User: Which surface of the crossover junction endodeoxyribonuclease RusA does this 74-residue minibinder cover?

Target: MRVNFTIEGPPVGKARPRVTRKVTYTPKKTSQYEDLVRYTAINSFDGCFDHDEPVDVRIVAYFPIPKSWSKKRRQLCLINKELPIKRPDIDNVSKIIMDGMNPKMKRNKQLHRMVEVMRGIYHDDKQVTTLVVKKRYAERPRVEVRIKRDMGD

Starting binder: MSEGERRRRLRELARAIERLPRELVVAEARHRRARREADPESERKIDAYTHAVYMIQITRYELMRDRRAYRALQ

The predicted pose of the binder on its target:
Amino acid sequence: MRVNFTIEGPPVGKARPRVTRKVTYTPKKTSQYEDLVRYTAINSFDGCFDHDEPVDVRIVAYFPIPKSWSKKRRQLCLINKELPIKRPDIDNVSKIIMDGMNPKMKRNKQLHRMVEVMRGIYHDDKQVTTLVVKKRYAERPRVEVRIKRDMGD
Amino acid sequence: MSEGERRRRLRELARAIERLPRELVVAEARHRRARREADPESERKIDAYTHAVYMIQITRYELMRDRRAYRALQ
């Protein structure tokens, strides 16, 4: 079983939860992007890796090339001779993508427990046993994700 | 679920299934505009582009979900 999908737009990374005197919350931009990942994944794949299936996840985050950059510099970006040394950090990119492939959970006050309101591509990101992430420039900013059963070595 | 509840739910789903493809056409047009106007050095334009992509995907999801629910209740 092999799943591929693309999230259009500039890469976004997982932000650390903010803690205030009254609540802990995730910034809205991060929450919206995580949901975008979830909708995109579900729209691309009718299924779910079982609880006991190890998963191989491969991600390429394509960063936009600023329009102010020279034609020569832009060409270096397009042939991967200049790589993006900029935020979001590669670990935060991978985290928001993997979180977006988890089921979406919501507190049910009547049942006093968390319930699944949207399925994931897998049941828990602990199933990810191989992760490869790359940051690249491209004319079309996007994040490409490939998922398959991890067959091991 | 009673037969009355089932018929009511089917009618709601049928209306959504008829409406959502038209909303998707609108969302796709807005996305094409946002993509043309995208500016990686403008946070406002990046946010607008990301939002346009989001609207496409949520609309596609709702259409898929509602079509499946309709088929399951028939």

Expert: It covers the face of a target helix, a neighbouring strand surface and loops containing several prolines. The binder's second helix lies along the target helix, while the loop between its own helices meets the target's loops. All structures and changes in binding discussed here come from computation, not measurement. Each candidate is compared with the baseline, meaning the best design so far.

User: What does R60→S + R68→F do to the starting binder?

Expert: The modelled interface deteriorates sharply. Binder R68 in the second helix forms a salt bridge with target D46, while R60 only grazes target N43. Phenylalanine cannot replace that charge pairing, which may matter, but the candidate has no reliable placement on the target and neither mutation is tested alone.

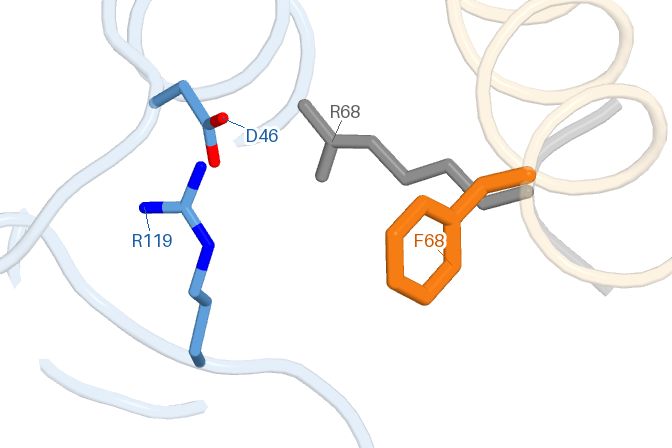
R68→F is overlaid on the earlier pose near target D46 and R119, with the old side chain gray, the new one orange and target residues blue. These views use one predicted model apiece and draw its polar contacts as dashes; the description keeps to bonds found in a majority of the models.

User: How about Q57→S + Y61→L?

Expert: The predicted effect is strongly negative. Binder Q57 rests against target L36 and T40, Y61 lies against target Y39, I42 and M118, and both hydrogen-bond to target N43. Serine reaches only L36, and leucine only Y39 and N43. The hydrogen bonds disappear and the binder shifts, suggesting that these shorter side chains anchor the helix poorly.

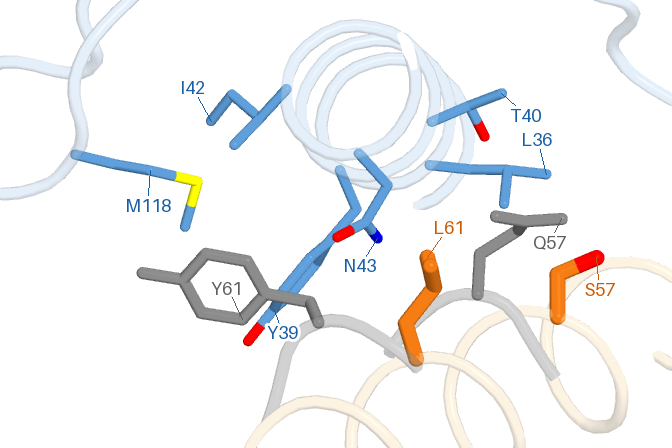
Q57→S + Y61→L is shown with target L36, Y39, T40, I42, N43 and M118.

User: What happens with A38→F in the binder's loop?

Expert: The modelled interface improves, and this becomes the baseline. Alanine offers only a backbone hydrogen bond to target K67. Phenylalanine keeps it and settles against target P10, P64 and P141. Proline rings make good nonpolar partners for an aromatic ring, which probably explains the gain.

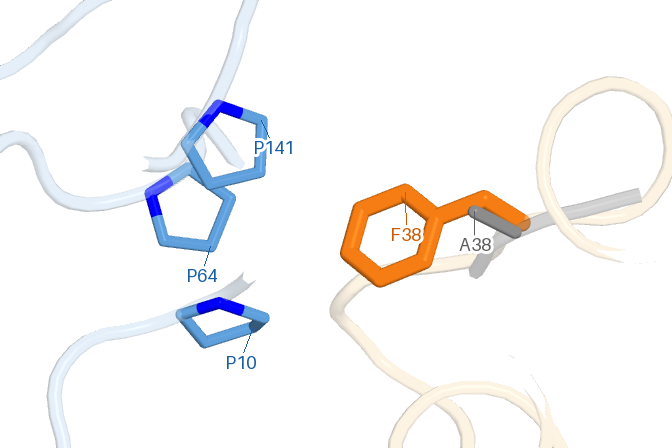
A38→F is shown among target P10, P64 and P141.

User: With F38 in place, what about E41→K + I46→V?

Expert: This has a large negative predicted effect. In the baseline, loop residue E41 touches target P66 and hydrogen-bonds to target K67 and S68, while binder I46 meets target P10. Lysine cannot accept hydrogen bonds as glutamate does, and valine has less reach than isoleucine. Either could contribute, but the candidate's pose is too uncertain to tell.

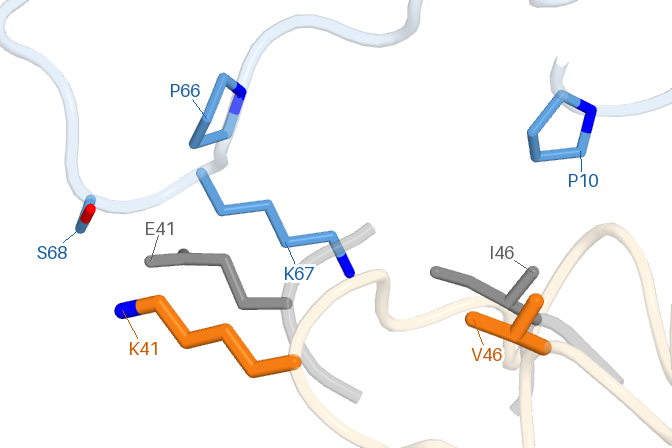
E41→K + I46→V is overlaid on the earlier pose beside target P10, P66, K67 and S68.

User: And P40→G + I46→A?

Expert: The predicted effect is positive, so both mutations join the baseline. Binder P40 sits against target P64, P66 and K67, and I46 against target P10, whereas their replacements only skim the surface. However, the backbones of binder R36 and D39 gain hydrogen bonds to target K67, and binder E43 pairs with target K29, although E41 loses its bonds to the target backbone. Smaller residues may let the loop settle more favorably.

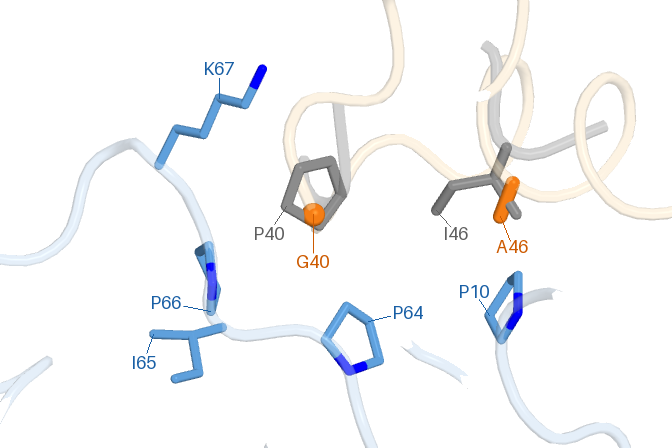
P40→G + I46→A appears with target P10, P64, I65, P66 and K67.

User: Where does F38→G + I58→A lead?

Expert: To a severe deterioration of the modelled interface. Glycine gives up the ring's contacts with target P10, P64 and P141, and binder D39 loses its backbone bond to target K67. Binder A58 still touches target Y39, as isoleucine does, so the missing ring is the likelier cause, though it is not isolated.

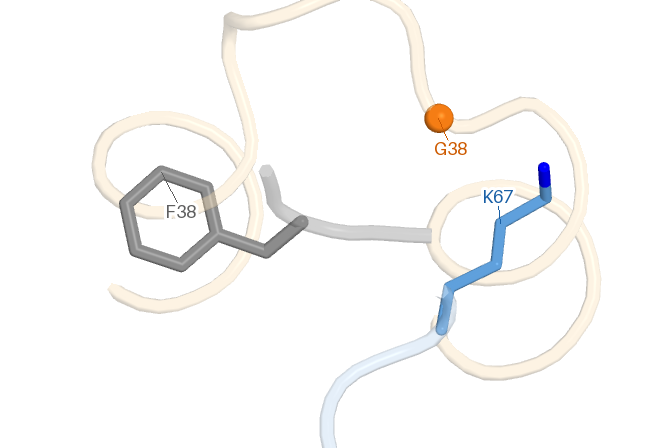
F38→G is shown near target K67, with the old binder overlaid on the new pose.

User: What does H31→L do in the binder's first helix?

Expert: The predicted effect is about neutral, and the baseline stays. Histidine only brushes target E8, and leucine finds no lasting partner, so there seems little to gain or lose.

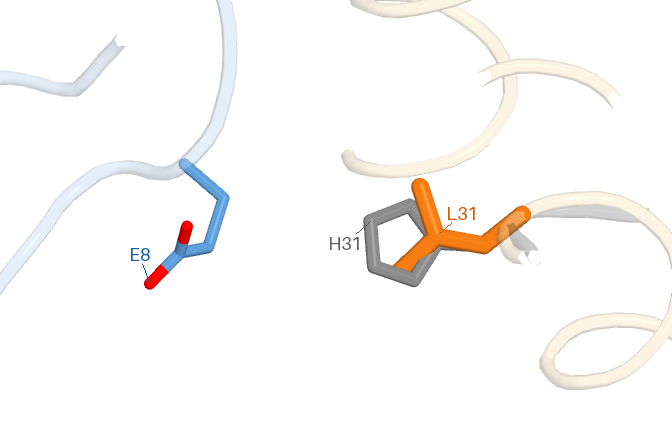
H31→L is shown near target E8.

User: How does D39→I + G40→I fare?

Expert: The modelled interface deteriorates greatly, and no dependable pose emerges. In the baseline, binder D39 bonds backbone to backbone with target K67, and G40 lightly touches target P64, I65 and P66. Branched isoleucines restrict a backbone and may disfavor that loop shape.

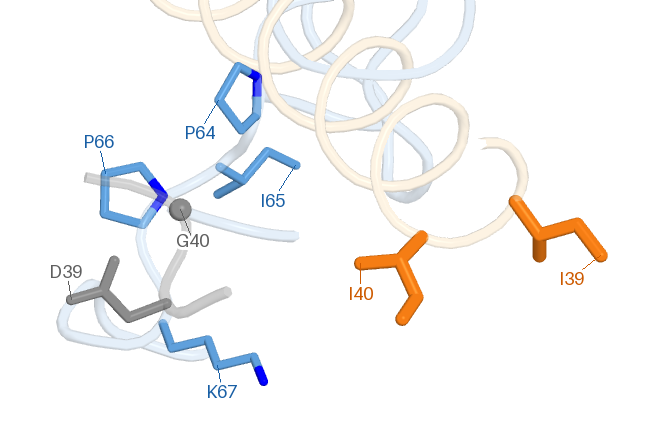
D39→I + G40→I is overlaid on the earlier pose by target P64, I65, P66 and K67.

User: What about G40→L + E43→Q?

Expert: Its predicted effect is heavily negative. Leucine makes fuller contact than glycine with target P64 and P66, but binder R36 and D39 lose their backbone bonds to target K67. Neutral glutamine also gives up the salt bridge to target K29. The extra packing apparently cannot repay these polar losses.

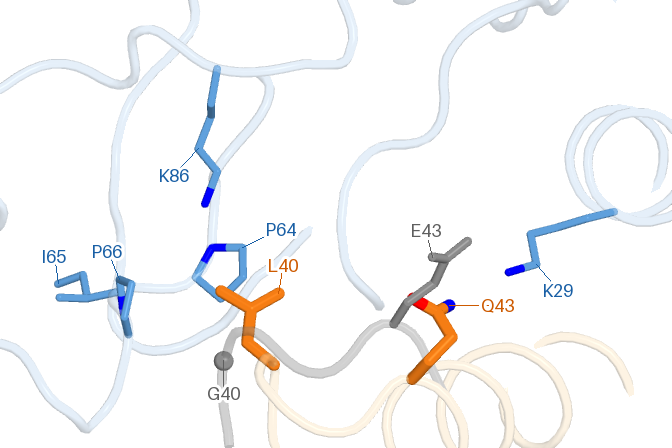
G40→L + E43→Q appears with target K29, P64, I65, P66 and K86.

User: And F38→Y + A46→L?

Expert: Here the modelled interface deteriorates markedly. Tyrosine retains target P10, P64 and the backbone bond to K67 but loses P141, while leucine meets P10 more fully than alanine. Crowding is conceivable, but these modest contact changes do not explain so large a drop.

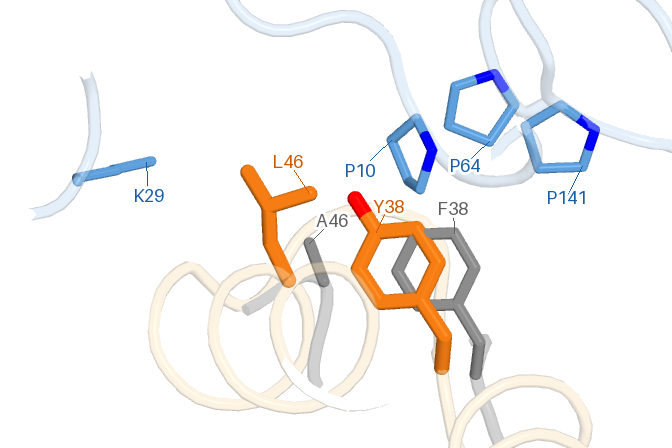
F38→Y + A46→L is shown with target P10, K29, P64 and P141.

User: What comes of H31→R + I58→W?

Expert: The modelled interface is essentially unchanged, and neither mutation is kept. Arginine holds no steady contact where histidine grazes target E8. Tryptophan lies against target Y39 just as isoleucine does, with no evident benefit from its bulk.

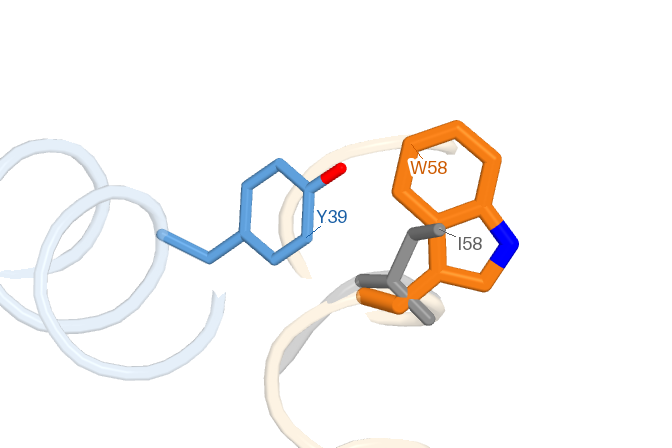
I58→W is shown beside target Y39.

User: What is the effect of I56→V?

Expert: The predicted effect is roughly neutral, leaving the baseline as it is. Although this position belongs to the binder's second helix, neither side chain makes sustained contact with the target.

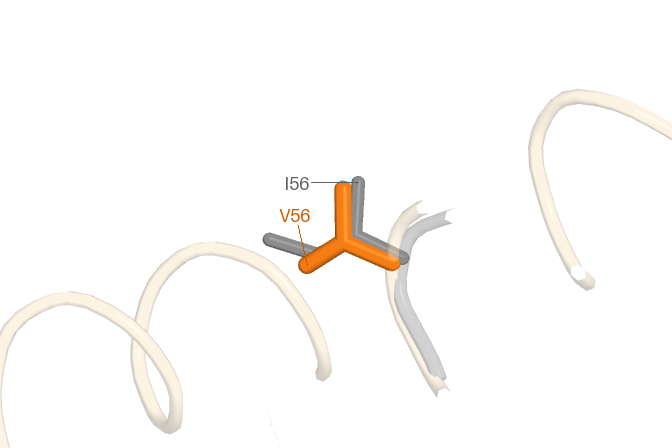
I56→V is shown with no target residue close enough to draw.

User: How about R36→Q + G40→K?

Expert: The modelled interface deteriorates badly, leaving no trustworthy pose. Binder R36 bonds to target K67 through its backbone, which glutamine could also do in principle. Suspicion therefore falls on lysine, which adds bulk and charge where glycine skims target P64, I65 and P66, but this is only an inference.

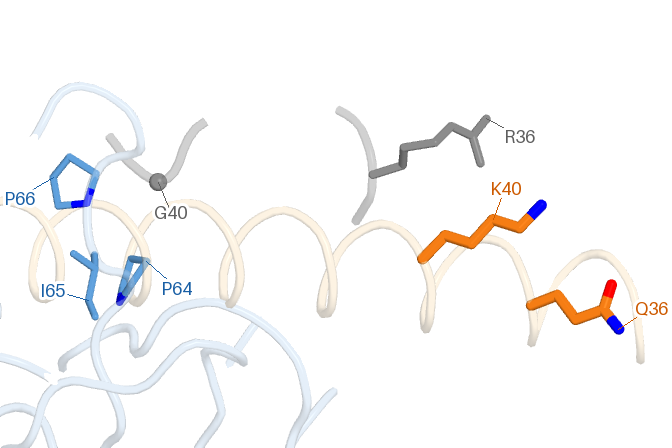
R36→Q + G40→K is overlaid on the earlier pose near target P64, I65 and P66.

User: What happens with F38→V + E41→N?

Expert: A strongly negative effect is predicted. Valine keeps target P64 and P141 but loses P10 and the backbone bond to K67. Asparagine preserves glutamate's contacts with target P66 and S68, while neighbouring hydrogen bonds rearrange. Poorer coverage of the prolines is a plausible cause, though losing the negative charge may also count.

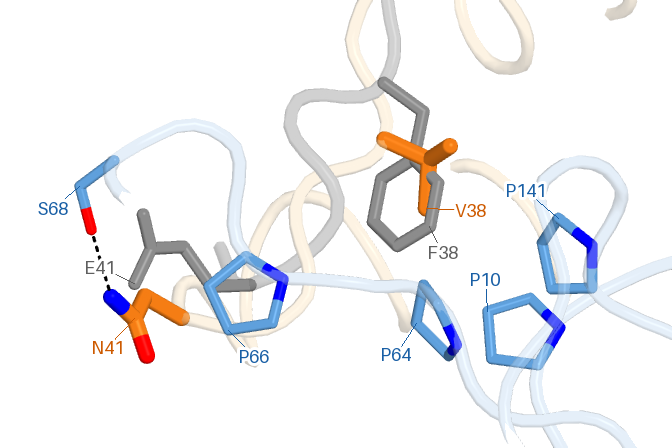
F38→V + E41→N appears with target P10, P64, P66, S68 and P141.

User: And F38→R + Y61→Q?

Expert: The modelled interface deteriorates steeply. Flexible polar side chains replace both the ring against the target prolines and the ring against target Y39, I42 and M118. That could loosen both patches, although the candidate cannot be placed reliably enough to read its contacts.

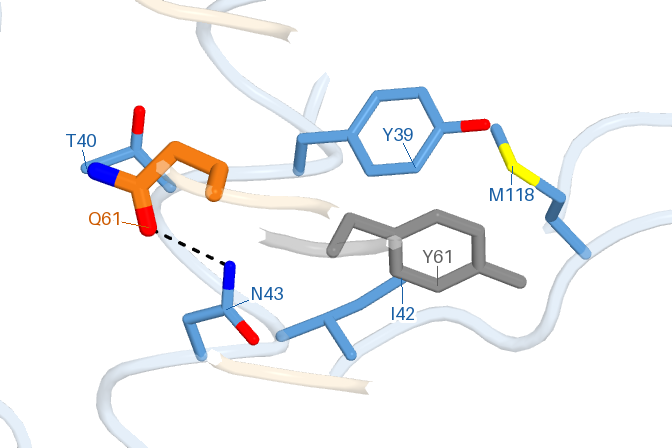
Y61→Q is shown with target Y39, T40, I42, N43 and M118.

User: What does Y49→F + I58→K do?

Expert: The modelled interface improves, making this the baseline. Phenylalanine lies against target G9, P10 and P141 as tyrosine does, lysine takes over isoleucine's contact with target Y39, and binder T50 now meets target Y33. Dropping the hydroxyl may suit the nonpolar patch, and lysine can lay its chain along an aromatic ring. The contacts do not reveal which mutation helps.

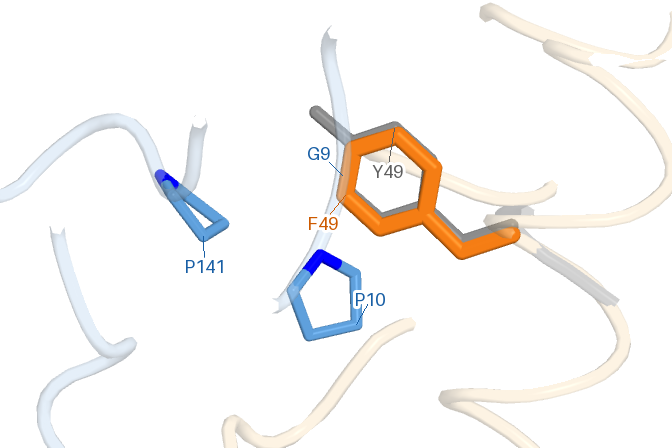
Y49→F is shown beside target G9, P10 and P141.

User: From there, what about F49→M + Y61→K?

Expert: The predicted effect is negative. Methionine keeps target G9 and P10 but loses P141. Lysine keeps target Y39, M118 and the backbone bond to N43 but loses I42. Binder T50 also parts from target Y33. Flexible chains seem to cover these patches less fully than rings.

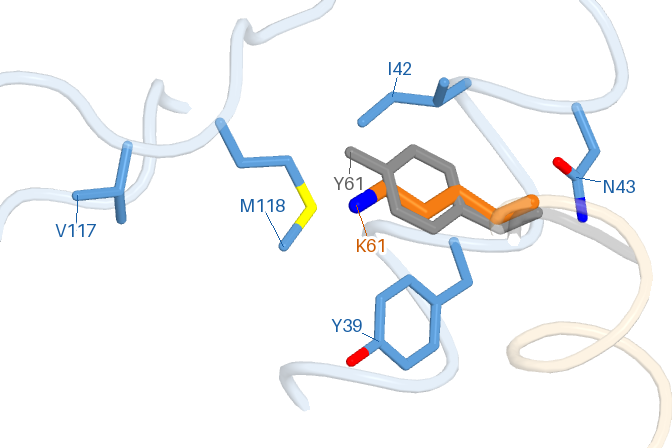
Y61→K appears with target Y39, I42, N43, V117 and M118.

User: Which design comes out best overall?

Expert: The one carrying A38→F + P40→G + I46→A + Y49→F + I58→K. Its modelled interface is greatly improved over the start and is predicted with confidence.

Final binder: MSEGERRRRLRELARAIERLPRELVVAEARHRRARREFDGESERKADAFTHAVYMIQKTRYELMRDRRAYRALQ

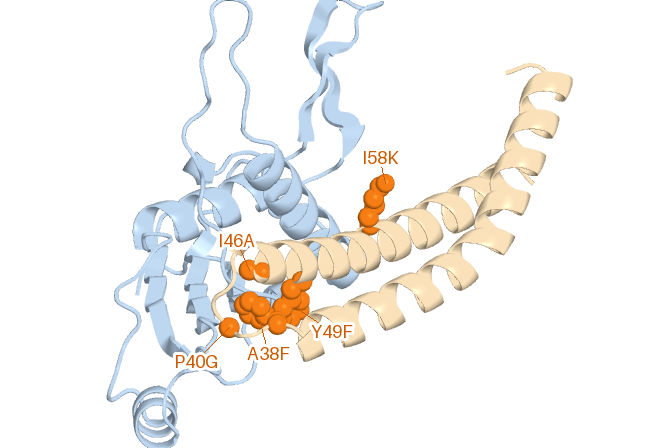
The whole final complex shows the target in pale blue and the binder in pale orange, with side chains that differ from the start as orange spheres.

User: What does this target want from a binder?

Expert: The predictions favor phenylalanine at binder position 38, against target P10, P64 and P141, the only gain traced to a single mutation. They also favor F49 on the adjoining patch, and small residues at 40 and 46, with the loop backbone bonding to target K67 and E41 to target S68.

Along the second helix, the favored design sets nonpolar V53 and aromatic Y54 against target L36, polar Q57 against target N43, and aromatic Y61 across target Y39, I42 and M118. Binder D47 and R68 supply opposite charges for target K29 and D46. Position 58 appears to accept varied large side chains against target Y39, while the changes at 31 and 56 matter little.

The predictions disfavor candidates that replace F38 or Y61, put bulk at 40, shorten Q57, or remove the charge partner of target D46. Those warnings come from paired mutations, so each position's share remains uncertain.